# Fitting a minibinder to the CRAL-TRIO domain of SEC14-like protein 5

The surface this binder covers is formed by two mostly helical stretches of the CRAL-TRIO domain of human SEC14-like protein 5, where hydrophobic side chains lie among positively charged ones. The 63-residue minibinder meets it chiefly with two helices. All structures and effects on binding are computed, and none has been tested by experiment.

Target sequence: PPALLEEFYAGGWHYQDIDGRPLYILRLGQMDTKGLMKAVGEEALLRHVLSVNEEGQKRCEGSTRQLGRPISSWTCLLDLEGLNMRHLWRPGVKALLRMIEVVEDNYPETLGRLLIVRAPRVFPVLWTLISPFINENTRRKFLIYSGSNYQGPGGLVDYLDREVIPDFLGGESVCNV

Starting binder: SNEERWERFLDVLVEFATDPRVELTKEDRDELLSLVSEAIAADRVTDEQIRELAERYARGRSR

The predicted pose of the binder on its target:
Amino acid sequence: PPALLEEFYAGGWHYQDIDGRPLYILRLGQMDTKGLMKAVGEEALLRHVLSVNEEGQKRCEGSTRQLGRPISSWTCLLDLEGLNMRHLWRPGVKALLRMIEVVEDNYPETLGRLLIVRAPRVFPVLWTLISPFINENTRRKFLIYSGSNYQGPGGLVDYLDREVIPDFLGGESVCNV
Amino acid sequence: SNEERWERFLDVLVEFATDPRVELTKEDRDELLSLVSEAIAADRVTDEQIRELAERYARGRSR
Repeated sequence: PPALLEEFYAGGWHYQDIDGRPLYILRLGQMDTKGLMKAVGEEALLRHVLSVNEEGQKRCEGSTRQLGRPISSWTCLLDLEGLNMRHLWRPGVKALLRMIEVVEDNYPETLGRLLIVRAPRVFPVLWTLISPFINENTRRKFLIYSGSNYQGPGGLVDYLDREVIPDFLGGESVCNV
Repeated sequence: SNEERWERFLDVLVEFATDPRVELTKEDRDELLSLVSEAIAADRVTDEQIRELAERYARGRSR
């Protein structure tokens, strides 16, 4: 399962944001969530999500040491290009809800910012299904860019250096997630 | 066509999810997920499913 998760779970740690927070990139719309769940099972997915959060804390410690000031949270960049009706498959959504609950319980206050780009029109449907399970403090960390607003001034460059912004989003960084 | 039915189904879903006059209950969300998952499993959407969703939306607006 770890090799399958590394290959097919479309997420990875990718440098830091402009404030020194570790940056995690997740391309949810690129994931075959049904196929992955069938291949590795819900428990393996949960363990993977927990391991991502453990690595996030470790990277925060690294940033703290490197910068000489406290870094206790990370930034997540969520690219929703490719999200479609198949991502609303009930067992996948239920697994996501369980993951949200476990992460909130075990890693409170570790998310500093969630940058959401390229959300297609199906996204509000997913949002309505999951948002009641996300606490208000976490929801305040969300920044959802409309259309192409993540590009240019006022966009991702407010939070990420161009050298860190993935090439698939118009930046200069080769990003293999 | 099936593509047209999927687009109409999505249209109704988006309206249901974003209409400020609708107060979605826990039951509404579960039923919505069930209806969508049924369509996904069948790899098609029927006119009956679209009508059922539209009726649920209309009821949700009235509460």

Each mutant is made from the best design so far, called the template, and compared with it. Replacements are always in the binder.

## Side chains along both helices

Q: Binder L10, in the first helix, rests against the target's M85, R121 and V122. Does predicted binding get worse or better with L10M?

A: Most likely neither, so the template stays. Methionine touches the same residues, which suggests that a flexible hydrophobic chain of similar size can stand in for leucine.

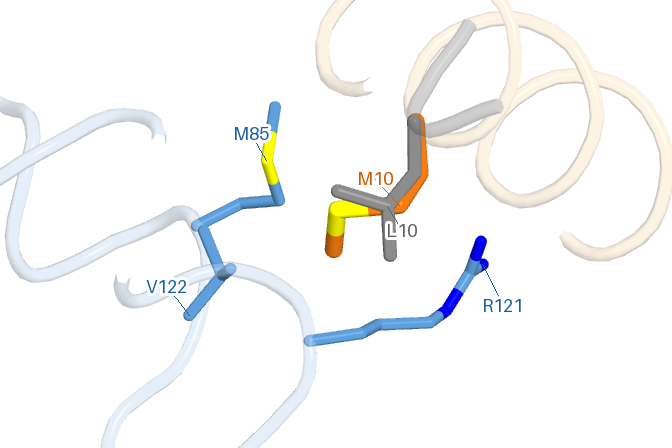
L10M beside target M85, R121 and V122, with the old side chain gray, the new one orange and target residues blue. Only one of the repeated predictions is pictured each time, with dashes for its possible hydrogen bonds; the text follows the consensus of the predictions, so the two can differ.

Q: Binder E7 forms a salt bridge with target R121, and binder I40 lies against target R86 and W89. Which way does affinity move with E7L and I40W?

A: Sharply downward, by prediction. The mutant has no reliable placement on the target. The lost charge pair or the bulky tryptophan could be responsible, but neither is tried alone.

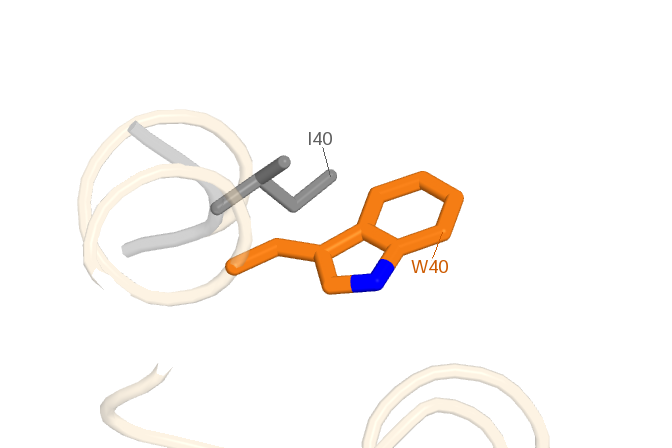
I40W, with the old binder superimposed on the new pose.

Q: Binder S34, in the second helix, hydrogen-bonds to target R90. What is the verdict on S34E?

A: Neutral in the model, and it is not kept. Glutamate makes a salt bridge with R90 while binder D30 loses its backbone hydrogen bond to that arginine, so the changes may cancel.

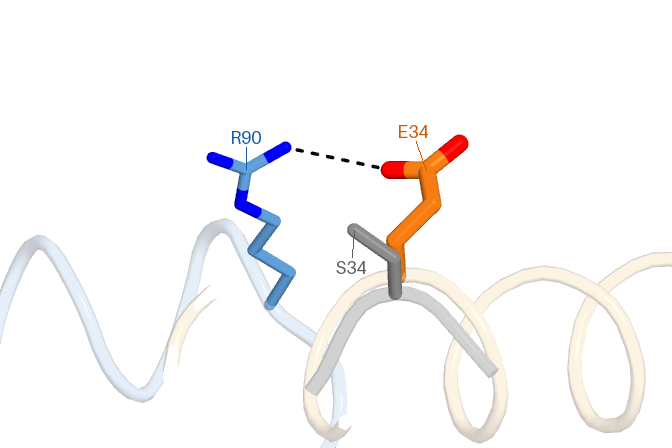
S34E beside target R90.

## The face of the first helix

Q: Binder L13 touches target M85 and V125, and binder A17 touches target V125 and T128. Would you expect L13F with A17Y to loosen the hold?

A: Yes, the modeled hold loosens. F13 now meets target P124, V125 and T128, and Y17 meets P124. The binder shifts: its L33 and V36 gain contacts, while its F9, T18 and L24 lose theirs. The rings together probably need more room than the original pose allows.

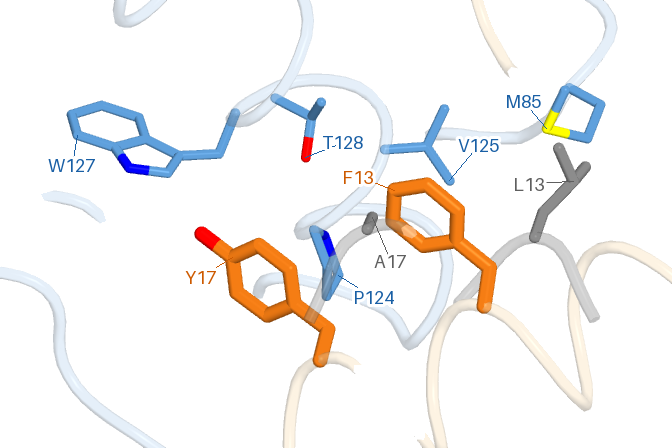
L13F and A17Y among target M85, P124, V125, W127 and T128.

Q: Binder V14 only grazes target R121 and V125, while binder A17 sits on target V125 and T128. Do V14Y and A17L make a stronger binder, a weaker one, or no change?

A: A much weaker binder is predicted, with no dependable pose from which to read contacts. Both side chains grow, so crowding is plausible, though neither can be singled out.

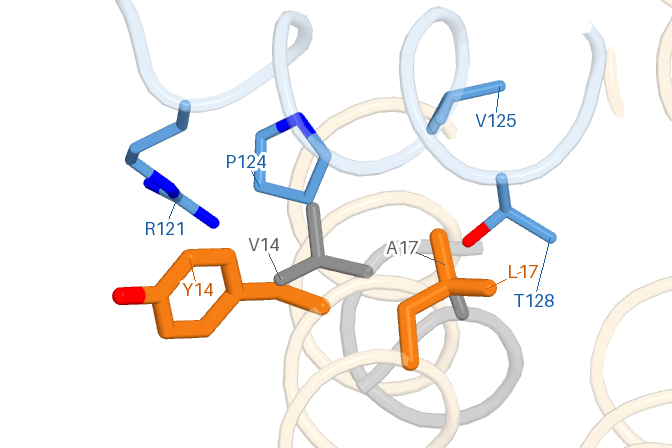
V14Y and A17L near target R121, P124, V125 and T128.

Q: Does binding get worse or better when L10W replaces the leucine that contacts target M85, R121 and V122?

A: Far worse, the prediction says, and the binder's position becomes uncertain. Since methionine is tolerated, tryptophan's double ring is probably too large for this site.

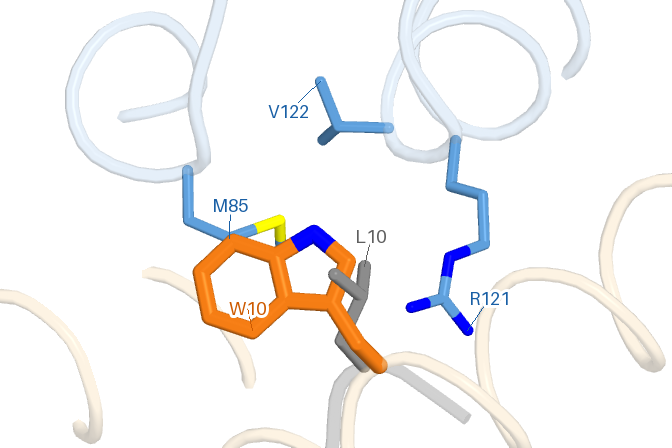
L10W beside target M85, R121 and V122.

Q: Binder A17 touches target V125 and T128, binder D30 has a backbone hydrogen bond to target R90, and binder D43, in a loop, pairs with target R86. Where does affinity go with A17I, D30Q and D43W?

A: Computed affinity falls steeply, and no trustworthy pose emerges. Crowding at position 17 would fit the earlier mutants, but losing the D43 salt bridge could matter as much.

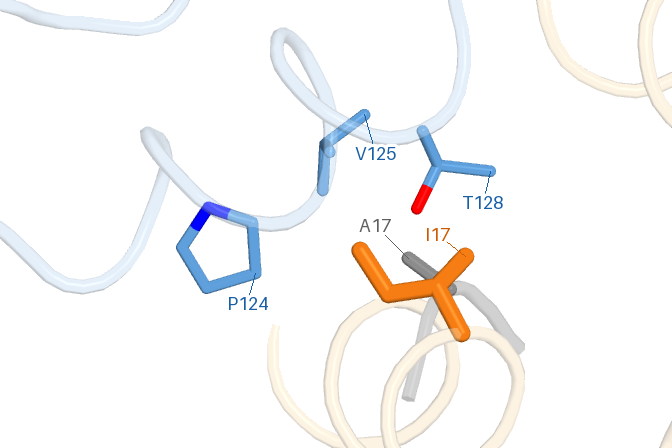
A17I near target P124, V125 and T128.

## The face of the second helix

Q: Binder R29 leans on target L129 and P132. What is the verdict on R29A?

A: Highly beneficial by prediction, and this mutant becomes the template. Alanine keeps the L129 contact, binder K26 now reaches target P132 and F133, and binder L32 reaches L129. Removing a long, charged side chain seems to let its neighbors settle onto this hydrophobic patch.

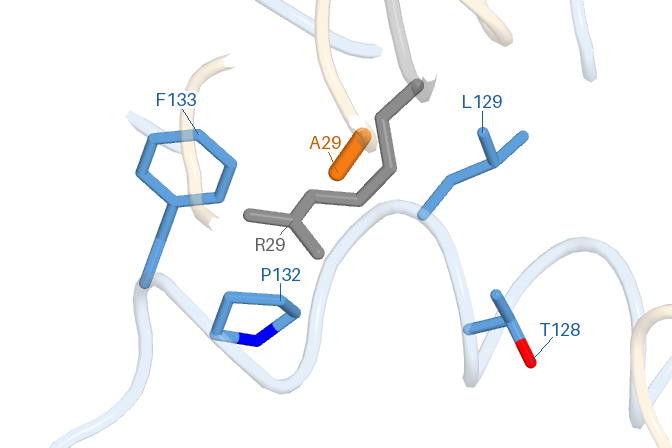
R29A among target T128, L129, P132 and F133.

Q: Binder L10 touches target M85, R121 and V122; binder L33 touches target R90, V93, K94 and L129; and binder S37 hydrogen-bonds to the R90 backbone. Would you expect L10Q, L33M and S37Q to loosen the hold?

A: Yes, the predicted hold loosens greatly, leaving no credible pose. A polar amide at the largely hydrophobic site of L10 is one possible cause, though the other replacements may contribute.

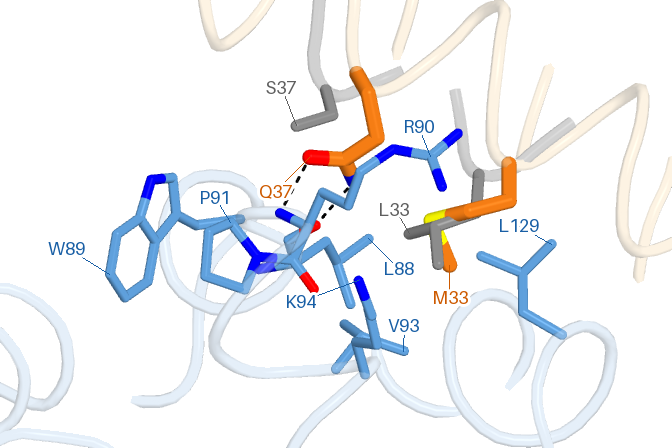
L33M and S37Q near target L88, W89, R90, V93, K94 and L129.

Q: Binder S37 rests against target R90 as well as bonding to its backbone. Where does S37N alone belong: stronger, weaker or unchanged?

A: Weaker, as modeled. Asparagine bonds to the backbone of target L88 and R90 and touches W89, but binder L13, L32 and L33 lose contact with target M85, L129 and K94, respectively. On this template, the local gain may cost packing elsewhere.

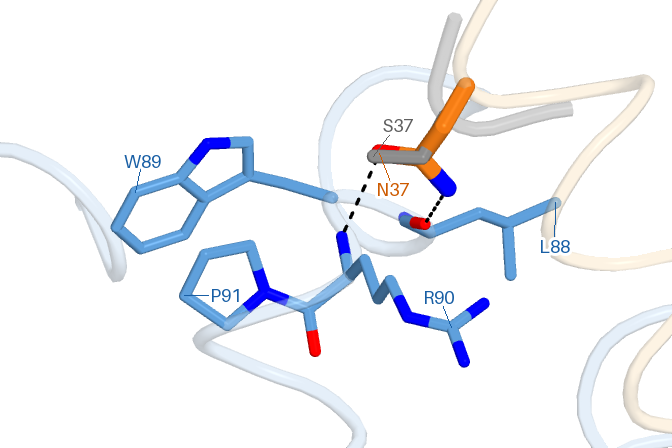
S37N beside target L88, W89, R90 and P91.

Q: Does binding get worse or better when S34I removes the hydroxyl that bonds to target R90?

A: Neither is expected, and serine stays. Isoleucine lies against R90, while a few contacts elsewhere drop away. Taken with S34E, this suggests that the serine's hydrogen bond is dispensable.

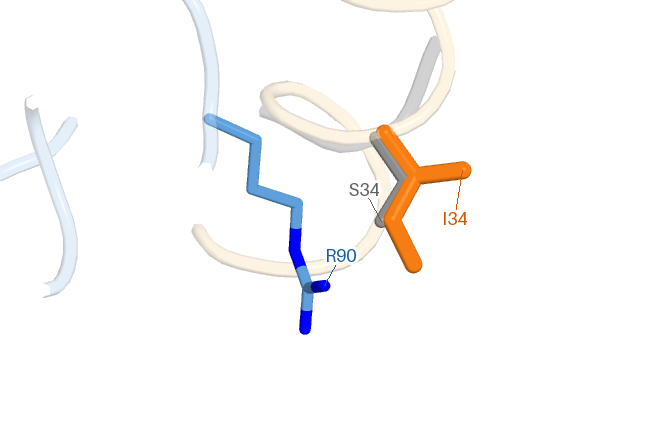
S34I beside target R90.

Q: Binder V36 touches target L88, and binder A41 has no lasting contact. Which way does affinity move with V36I and A41E?

A: Upward in the prediction, and both join the template. I36 reaches target L129 as well as L88, and E41 touches and hydrogen-bonds to target W89, although binder L33 loses target K94. Fuller packing, the new bond, or both may explain the gain.

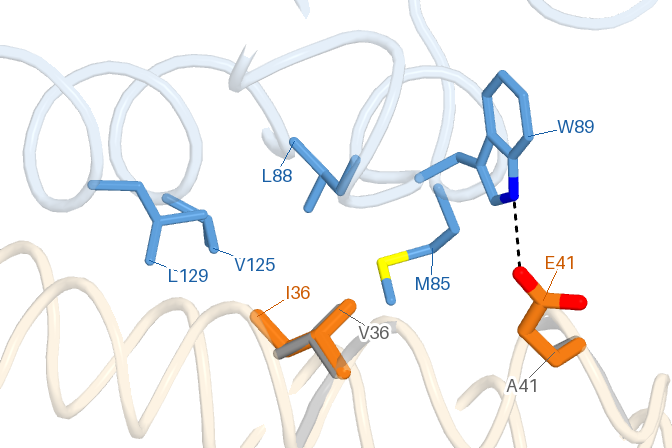
V36I and A41E among target M85, L88, W89, V125 and L129.

Q: Binder A29 touches target L129. What is the verdict on A29L?

A: Predicted to be neutral, so alanine remains. Leucine meets target T128 and P132 instead. Binder E7 and E41 gain salt bridges to the target's R121 and K34, while binder I36 loses L129. Because leucine is tolerated, arginine's drawback was probably its charge or length rather than bulk alone.

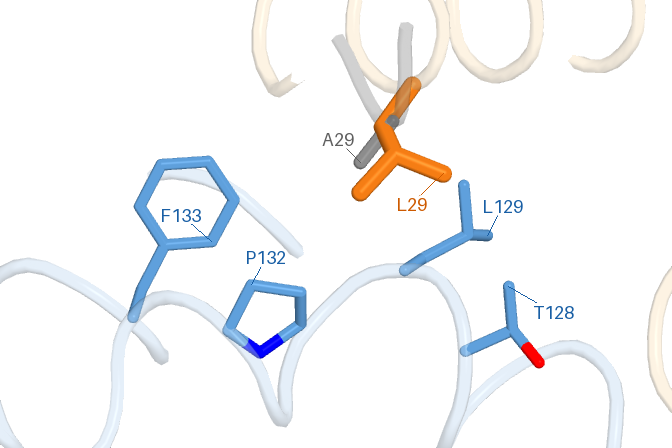
A29L among target T128, L129, P132 and F133.

## The hydrophobic center and its charged rim

Q: In this template, binder L10 touches target R121 and V122, binder E23 sits in a loop without a regular partner, and binder S37 bonds to the backbone of target R90. Would you expect L10F, E23K and S37N to loosen the hold?

A: No, the computed hold tightens slightly, and all three carry forward. F10 adds target M85, which binder W6 and F9 release. K23 finds no lasting contact, and N37 keeps the backbone bond. Phenylalanine may fill a space that tryptophan overfills, but its effect is not isolated, and the contacts do not explain why S37N is acceptable here.

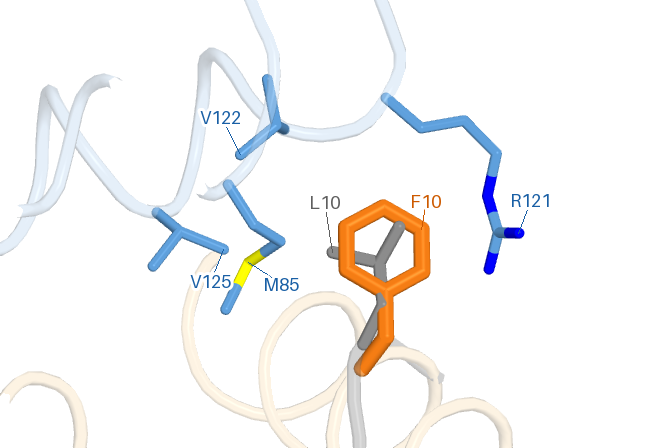
L10F beside target M85, R121, V122 and V125.

Q: Binder F16 has no consistent target contact, while binder D30 now forms salt bridges with target R90 and K94. Do F16L and D30E give a stronger binder, a weaker one, or no change?

A: A slightly stronger one is predicted, and both are kept. L16 just brushes target T128. E30 retains the K94 bridge and touches target F133, while the bonds from binder positions 30 and 34 to R90 disappear. Glutamate's longer reach may help, though F16L could share the credit.

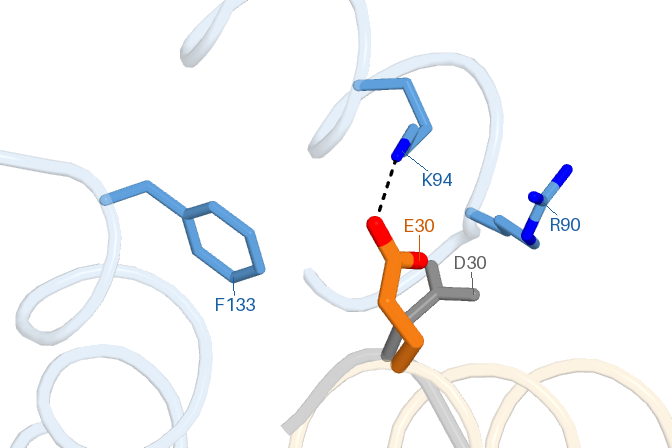
D30E beside target R90, K94 and F133.

## The whole interface

The best design carries L10F, F16L, E23K, R29A, D30E, V36I, S37N and A41E. It is predicted to bind far better than the starting binder, and its interface is modeled with confidence.

Final binder: SNEERWERFFDVLVELATDPRVKLTKEDAEELLSLINEAIEADRVTDEQIRELAERYARGRSR

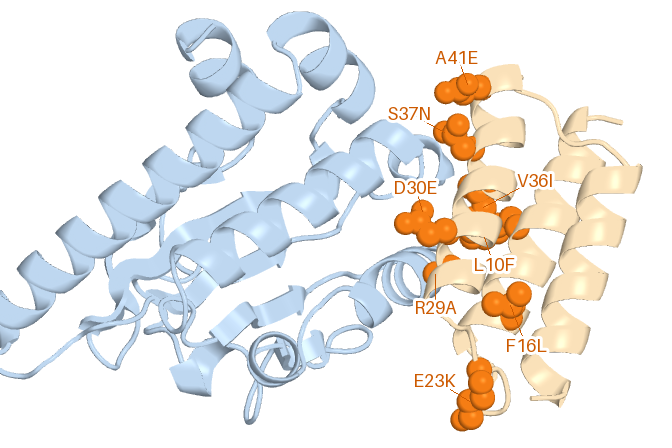
The final complex, with the target pale blue, the binder pale orange and side chains that differ from the start as orange spheres.

The predictions favor a hydrophobic face spread across both helices. On the first, binder F10, L13 and A17 cover target M85, V122, P124 and V125. Position 10 accepts leucine, methionine or, in the combination tried, phenylalanine. On the second, the aliphatic L32, L33, I36 and I40 cover target L88, W89, V93 and L129. The clearest single gain comes from removing arginine at binder position 29, where alanine and leucine serve about equally.

Around this face, the favored design pairs acidic D11 and E30 with target R121 and K94, and uses polar N37 and E41 to hydrogen-bond to the target's R90 backbone and W89. Binder position 34 is permissive, whereas asparagine at 37 is unfavorable when introduced alone.

The predictions argue against tryptophan at binder position 10. They also caution against enlarging A17, placing glutamine at 10, or putting tryptophan at 40 or 43, although those warnings come only from mutants with several replacements.